# Substitutions in a minibinder against an Actinomyces conserved domain protein

The target surface considered here, on a conserved domain protein from Actinomyces, is assembled from three stretches of the chain. R26 to S29 form a short polar segment, R52 to S58 run from a strand through a loop and into another strand, and Q85 to E98 pass from a loop into helical structure that mixes hydrophobic and charged side chains.

Target sequence: MATITRTVTGQLSEVVPFLEAGVLDRSRSASAEAAVDLATSAGGVAVRGFERYSMTGSNRVGMTVTVIQDGPDVHIVGITLGGSQAVFLKLNTIGEEEFLATLDSTISQWEAERPGG

The binder is a helical minibinder of 93 residues.

Starting binder sequence: SNVKKILDIMQEDLELFARLVKRYVAENPDATDEELDAIIDFGISNFRNGAQKIIDSLDSELDKKMVKAKLDEVIKDIKKLQKELKKVIKARQ

Folding the sequences together gives this model.
């Protein structure tokens, strides 16, 4: 299991599609599997589920992305999960980290393209 | 166009596999030839099994041939990676 938490300036309506596109562009074997949107008094919460099936690992690696509006900012929580045989535990951990890195890189791209929001 | 997307996914999986194995060897200075061989054999087996499932799902004999040819290319590249990483392991000893 690997996790990241990031905070960026932006609105859910722009950040969420950007994250979806960036994750899928960075991993062609990944697919968007779930989408939940909840309205709140503060603007809302978006949850997105992704799955990557890796031929090399005989594994599915899942990633959930939760995006929470907080005034002018959004908080982004990414979590990856996957299982494998114990003999290749280090490879599975690296695979979970690699999938999570596609999200992390996408968030960094948002920051670079959205100066000050 | 569907088969082109399949070939692109196979290429991406190869590149991911190569990055993971390179990182494994870099982060584990005690890695042995036997450990590398096991990782490589596991990867090749997974590529063969995955490609076979894709081939079984295709209707076009040309598309099947293209996936089979891509699999052969992937396995060749994996074996080239194995040879290069064995040099890295040997240089540490």
């Amino acid at each position: 299991m690997a996790t990241i938490t990031r905070t960026v300036t932006g609105q859910l309506s722009e950040v969420v599609p950007f994250l979806e596109a960036g994750v899928l562009d960075r991993s062609r074997s990944a697919s968007a599997e779930a989408a939940v949107d909840l309205a709140t008094s503060a603007g809302g919460v978006a949850v997105r589920g992704f799955e990557r099936y890796s031929m090399t690992g005989s594994n599915r690696v899942g990633m959930t992305v939760t995006v929470i509006q907080d005034g002018p900012d959004v908080h982004i929580v990414g979590i990856t999960l996957g299982g494998s045989q114990a003999v290749f535990l280090k490879l599975n951990t690296i695979g979970e980290e690699e999938f999570l890195a596609t999200l992390d890189s996408t968030i960094s791209q948002w920051e670079a393209e959205r100066p000050g929001g | 166009s569907n088969v082109k997307k399949i070939l692109d996914i196979m290429q991406e999986d190869l590149e991911l596999f190569a990055r993971l194995v390179k990182r494994y060897v870099a982060e584990n200075p005690d890695a042995t030839d036997e450990e590398l061989d096991a990782i490589i054999d596991f990867g090749i087996s997974n590529f063969r099994n995955g490609a076979q499932k894709i081939i079984d799902s295709l209707d076009s004999e040309l598309d099947k041939k293209m996936v089979k040819a891509k699999l052969d290319e992937v396995i060749k590249d994996i074996k080239k990676l194995q040879k290069e990483l064995k040099k890295v392991i040997k240089a540490r000893q």

All structures and binding outcomes described here are computational predictions, and none has been measured. Each trial is made from the best design so far and compared with it.

## Trial 1: D8->K and N46->Y

With D8->K in the binder's first helix and N46->Y in its second, predicted affinity is lower than for the starting design. Neither design can be placed reliably on the target, so contacts cannot explain the result, and the effects of the two substitutions cannot be separated. Both are dropped.

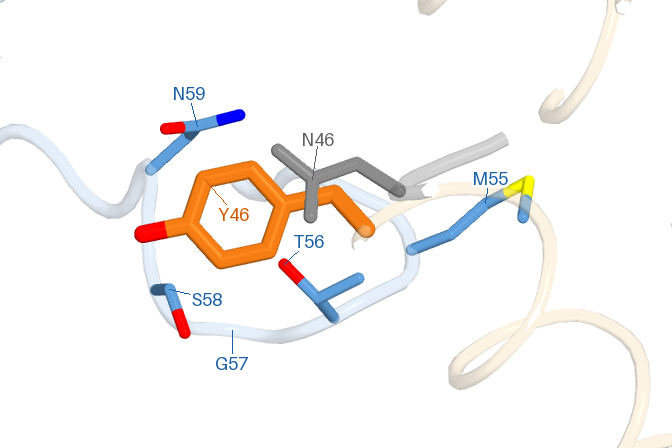
Binder substitution N46->Y, with the old side chain in gray, the new one in orange, and target residues M55, T56, G57, S58 and N59 in blue. The close-ups each come from a single predicted structure, whose polar contacts are dashed; the text counts only contacts that most of the models share.

## Trial 2: G43->A

G43->A, in the binder's second helix, gives a much higher predicted affinity. Whereas the starting design's position is uncertain, this variant has a defined interface in which A43 rests against target T56. Alanine favors a helix more than glycine does and adds a methyl group, so it may both steady the helix and fill a small space beside the target loop. A43 is carried forward.

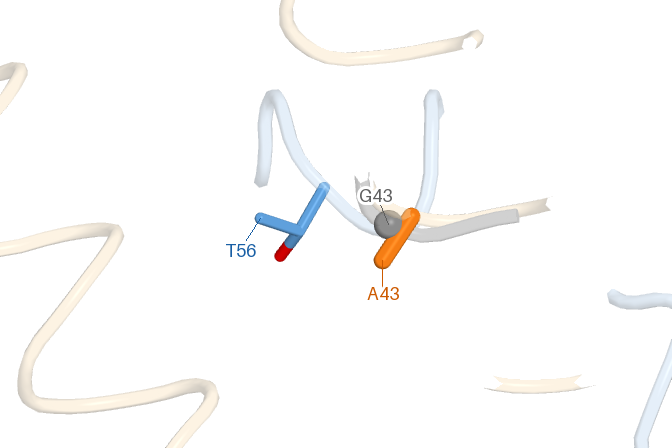
Binder substitution G43->A beside target T56.

## Trial 3: L20->I

Predicted affinity is higher with L20->I in the first helix. Leucine lies against target I94, G95 and E98, while isoleucine keeps I94 and G95 and exchanges E98 for L91. Branching closer to the backbone appears to direct the side chain toward a hydrophobic neighbor and away from a charged one. I20 joins the best design so far.

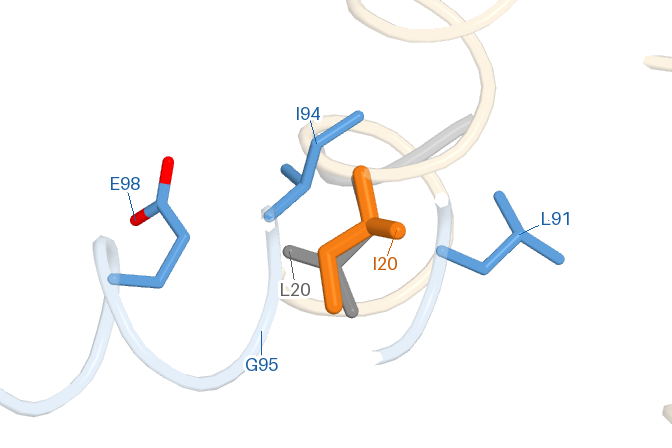
Binder substitution L20->I with target L91, I94, G95 and E98.

## Trial 4: F42->K

F42->K in the second helix leads to higher predicted affinity. The phenylalanine touches only target F88, whereas the lysine extends along Q85, V87 and F88. Its flexible hydrocarbon stem can cover nonpolar surface while its charged tip stays solvated.

Elsewhere, binder E12 gains hydrogen bonds to target S27 and S29, and target K90 trades a hydrogen bond with binder N28 for a salt bridge with binder E35. The benefit may therefore come partly from a shift in how the whole binder sits. K42 is kept.

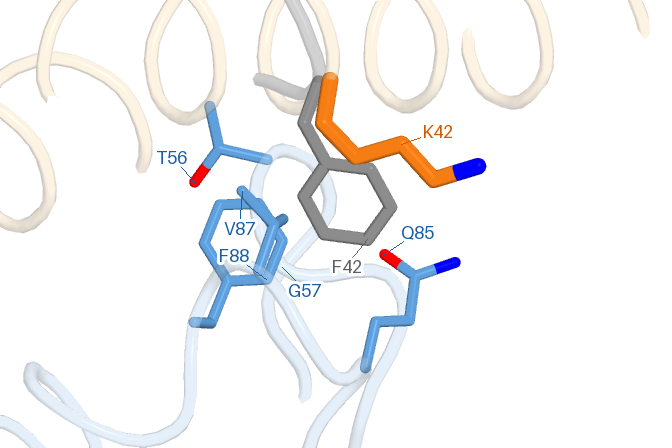
Binder substitution F42->K with target T56, G57, Q85, V87 and F88.

## Trial 5: A43->M

After A43->M in the second helix, predicted affinity is lower. Methionine meets target T56 and F88, as alanine does at this stage. Binder D13 and F17 gain contacts, but binder E12 loses its hydrogen bond to target S29, and binder I9 and I54 part from target R28 and M55, respectively. The longer side chain probably nudges the binder out of position, suggesting a space best filled by a methyl group. A43 stays.

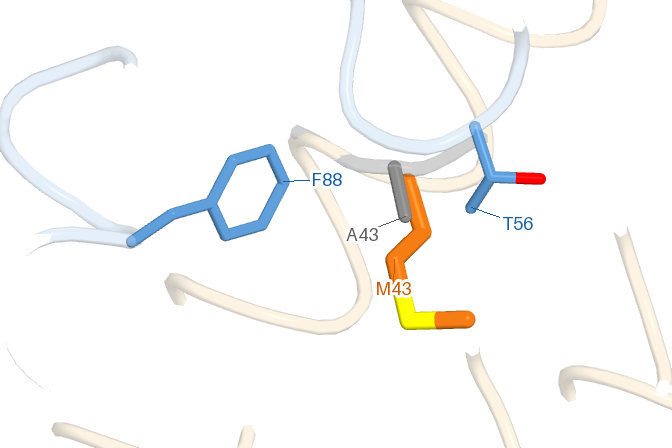
Binder substitution A43->M with target T56 and F88.

## Trial 6: G50->F

The variant carrying G50->F, further along the second helix, has lower predicted affinity. Glycine only grazes target M55, while phenylalanine lies against Y53 and M55, and binder M10 also reaches M55. However, hydrogen bonds disappear between binder E12 and target S27 and S29, and between binder D13 and target S54. Accommodating the ring seems to cost more than its packing returns, and the substitution is set aside.

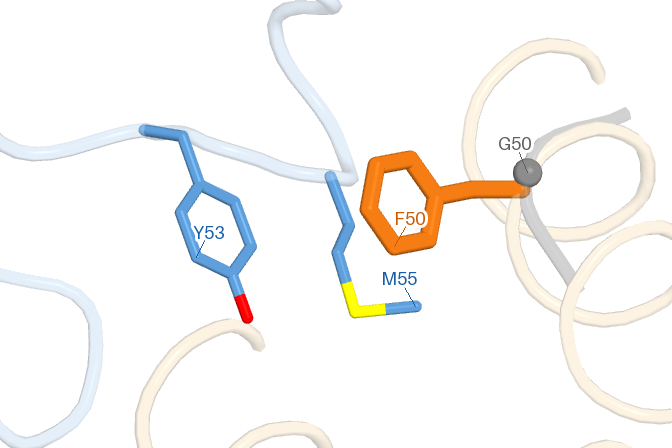
Binder substitution G50->F with target Y53 and M55.

## Trial 7: E12->H

E12->H in the first helix lowers predicted affinity. Glutamate forms hydrogen bonds with target S27 and S29 and with the backbone of R28 and S29. Histidine remains against S27 and R28, but of those bonds it keeps only the one to the R28 backbone, and binder I9 loses touch with R28. A carboxylate can accept hydrogen bonds from several directions, which the ring apparently cannot reproduce here. E12 is retained.

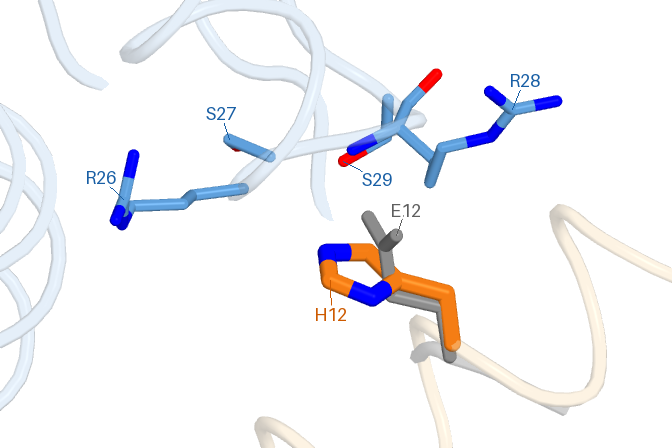
Binder substitution E12->H with target R26, S27, R28 and S29.

## Trial 8: I39->W and G50->A

Together, I39->W and G50->A in the second helix give higher predicted affinity. Tryptophan preserves isoleucine's contacts with target F88 and L91, extends to V87 and forms a hydrogen bond with the V87 backbone, something an aliphatic side chain cannot do. Alanine settles against target M55, which glycine hardly reaches.

Binder M10 also replaces binder I54 against target M55, and binder D13 loses its hydrogen bond to target S54. Either substitution could plausibly help, but neither is tested alone, so the gain belongs to the pair. Both are carried forward.

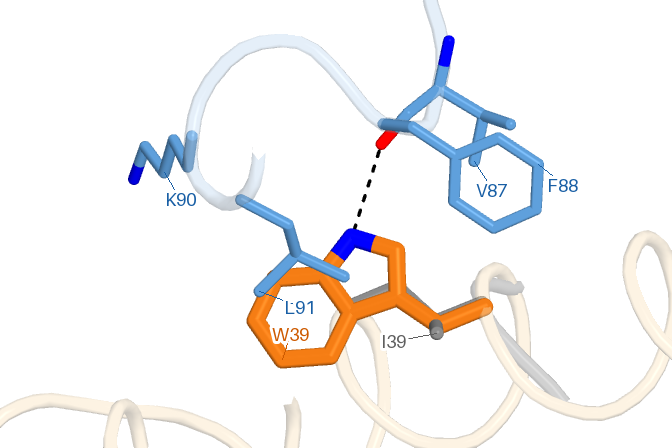
Binder substitution I39->W with target V87, F88, K90 and L91.

## Trial 9: D8->E

Predicted affinity is essentially unchanged by D8->E in the first helix. Aspartate lies against target R28 and forms a salt bridge with it, whereas the longer glutamate only brushes it. Binder K42 also loses contact with target Q85. The salt bridge thus seems to contribute little, as is common for charge pairs exposed to water. The best design so far keeps D8.

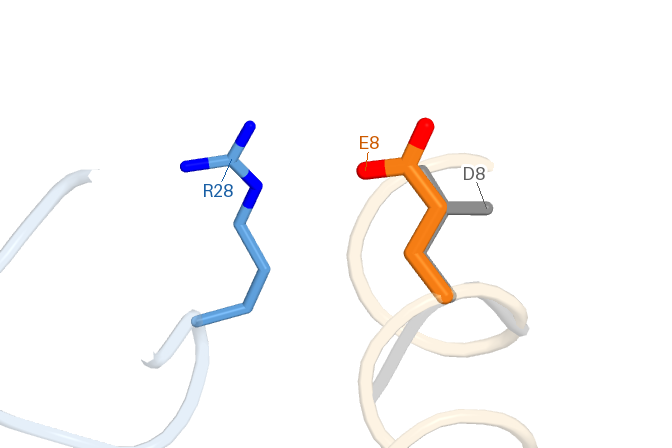
Binder substitution D8->E beside target R28.

## Trial 10: I20->Y

With I20->Y in the first helix, predicted affinity is lower. Tyrosine keeps target I94 and G95 and adds a hydrogen bond to R52, but it leaves L91 for E98. Target E98 also gains a salt bridge with binder R23 and loses contact with binder L16. The new polar interactions apparently fail to compensate for isoleucine's hydrophobic fit, and I20 remains.

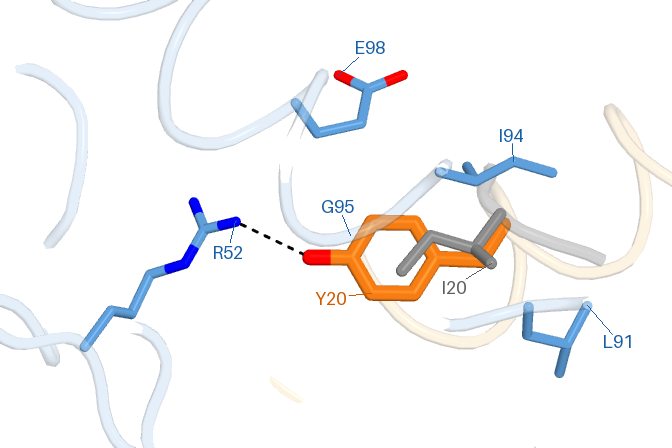
Binder substitution I20->Y with target R52, L91, I94, G95 and E98.

## Trial 11: L16->H

L16->H, one turn earlier in the first helix, results in lower predicted affinity. Both side chains sit against target R52 and E98. Histidine adds a hydrogen bond to R52, and binder E35 gains packing against target K90, so the contacts alone do not explain the decline. One possibility is that removing water from the polar ring costs more than the new bond repays. L16 is kept.

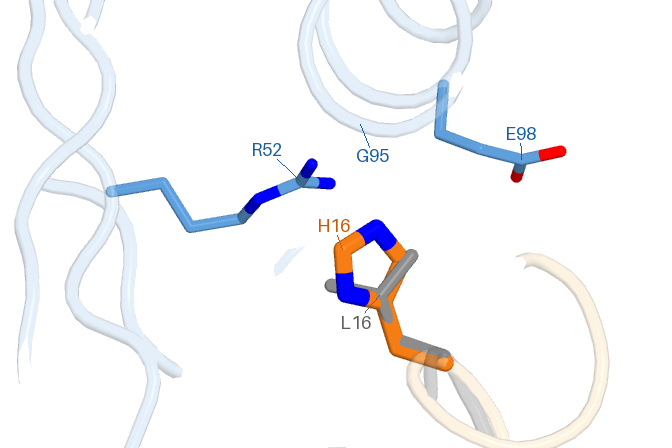
Binder substitution L16->H with target R52, G95 and E98.

## Trial 12: I20->L

I20->L restores the starting residue in the first helix, and predicted affinity is lower. Leucine again touches target I94, G95 and E98 and misses L91. This agrees with trials 3 and 10: of the side chains tried here, only isoleucine reaches L91, which may be why it is preferred. I20 stays in place.

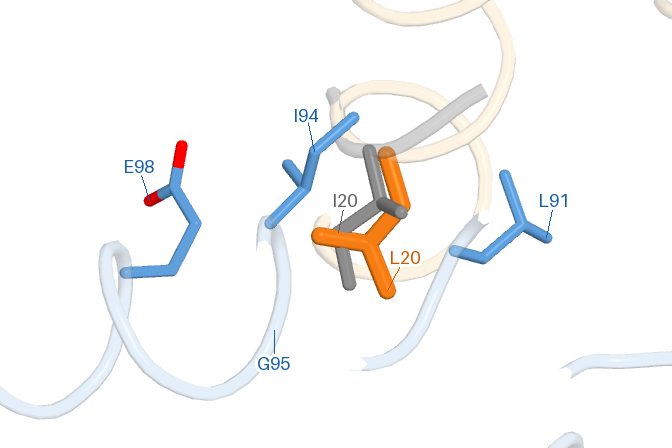
Binder substitution I20->L with target L91, I94, G95 and E98.

## Trial 13: D13->Y

Predicted affinity is much lower with D13->Y in the first helix. Aspartate nestles against target S54 and M55, forming hydrogen bonds with the backbone of M55 and T56 and with the T56 side chain. Tyrosine touches Y53 and M55 but makes none of these bonds.

The disruption spreads: binder M10 leaves target M55, binder A43 leaves target T56, and binder N46 loses its hydrogen bond to the T56 backbone. The small carboxylate probably anchors this loop against both binder helices. D13 is retained.

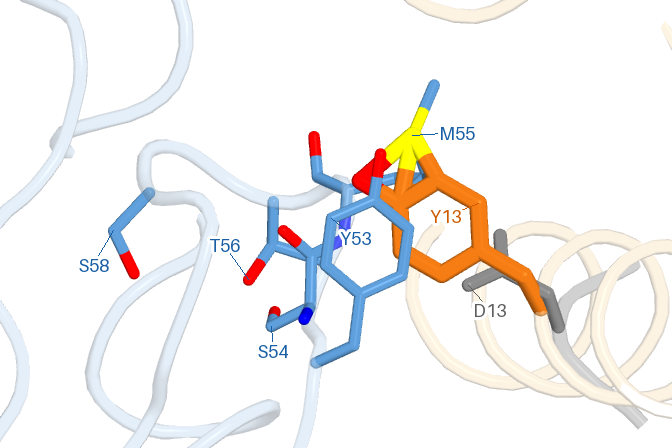
Binder substitution D13->Y with target Y53, S54, M55, T56 and S58.

## Trial 14: F47->H

F47->H in the second helix yields lower predicted affinity. Phenylalanine covers target M55 and T56, while histidine forms a hydrogen bond with T56 but gives up M55. Binder D13 regains its hydrogen bond to target S54, and binder A43 loses contact with T56. Nonpolar cover over this loop appears to be worth more than the added hydrogen bonds, and F47 stays.

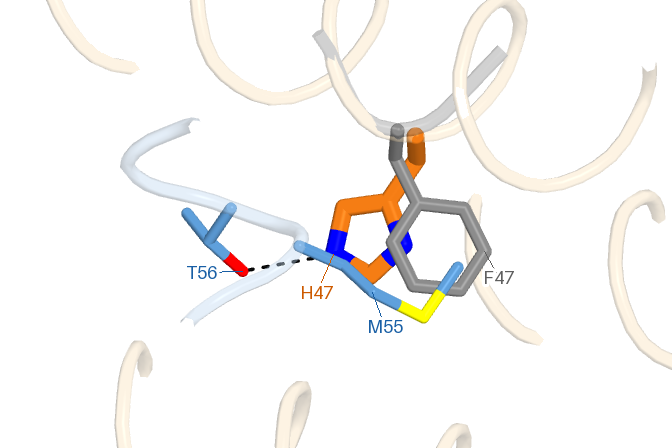
Binder substitution F47->H with target M55 and T56.

## Trial 15: F17->V

F17->V in the first helix makes predicted affinity much lower. Both residues touch target T56, so the direct contact does not account for the loss. Elsewhere, binder W39 loses its packing and backbone hydrogen bond with target V87, and binder E35 loses its salt bridge with target K90. Binder V21 and N28 instead meet target L91 and K90, respectively. The large ring may support the arrangement of the helices in a way that the smaller valine cannot. F17 is kept.

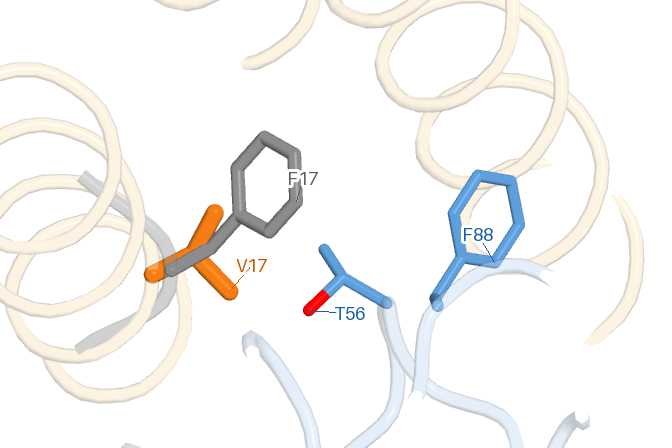
Binder substitution F17->V with target T56 and F88.

## Trial 16: I9->V

I9->V in the first helix leaves predicted affinity about the same. Valine rests against target R28 just as isoleucine does, suggesting that a shorter nonpolar side chain is sufficient. With no clear advantage to the change, I9 remains.

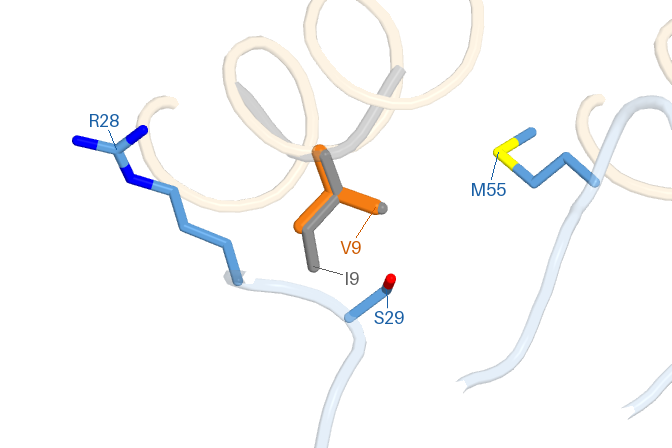
Binder substitution I9->V with target R28, S29 and M55.

## Trial 17: I9->D

At the same position, I9->D gives lower predicted affinity. Aspartate replaces the packing against target R28 with a salt bridge. Given that valine is tolerated, this site seems to favor nonpolar contact with the arginine over pairing with its charge. Aspartate's weak helix propensity and its acidic binder neighbors may also contribute. The substitution is not adopted.

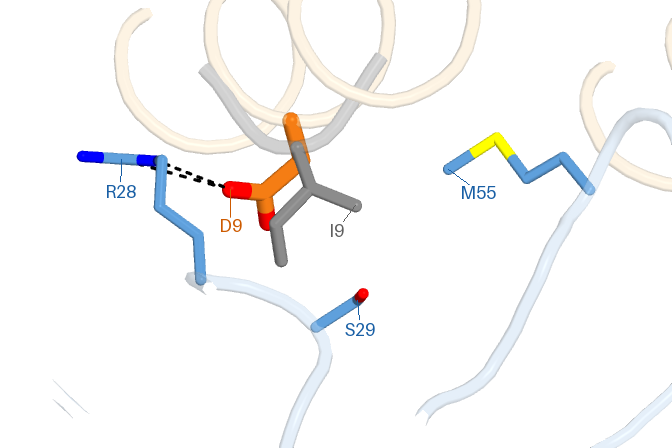
Binder substitution I9->D with target R28, S29 and M55.

## Final design: L20->I, I39->W, F42->K, G43->A and G50->A

The best design overall comes from trial 8. Its predicted affinity is much higher than that of the starting design, and its interface is modelled with confidence.

Final binder sequence: SNVKKILDIMQEDLELFARIVKRYVAENPDATDEELDAWIDKAISNFRNAAQKIIDSLDSELDKKMVKAKLDEVIKDIKKLQKELKKVIKARQ

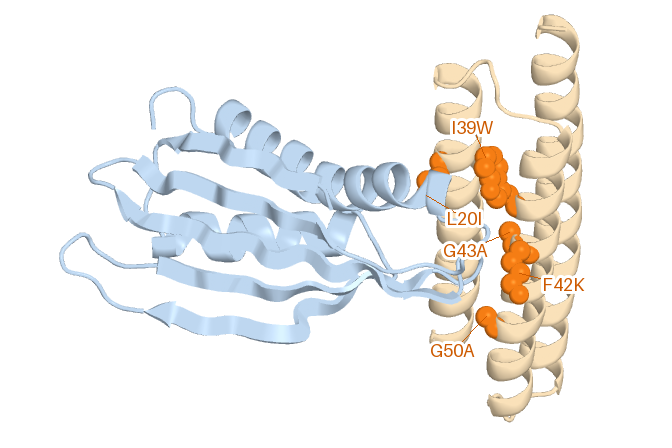
The whole final complex, with the target in pale blue, the binder in pale orange and the side chains that differ from the start as orange spheres.

## What this target favors in a binder

The predictions favor a binder that holds the target's M55 and T56 loop with both polar and nonpolar groups. On the binder, this means a compact hydrogen-bond acceptor at D13, phenylalanines at 17 and 47, and alanine at 43 in preference to glycine or methionine. Positions 13, 17 and 43 show the largest predicted effects.

Along target Q85 to E98, the preferred binder residues are leucine at 16, isoleucine at 20 and lysine at 42. Tryptophan at 39 is favored jointly with alanine at 50, which sits on target M55. At target S27 to S29, the predictions favor a glutamate at binder position 12 and a branched nonpolar residue at 9, while position 8 accepts either acidic side chain.

The changes to avoid are bulky side chains at binder positions 13, 43 and 50, a small one at 17, and histidine at 12. The predictions also disfavor exchanging nonpolar residues at 9, 16, 20 or 47 for more polar ones, even when the replacement forms a new hydrogen bond or salt bridge.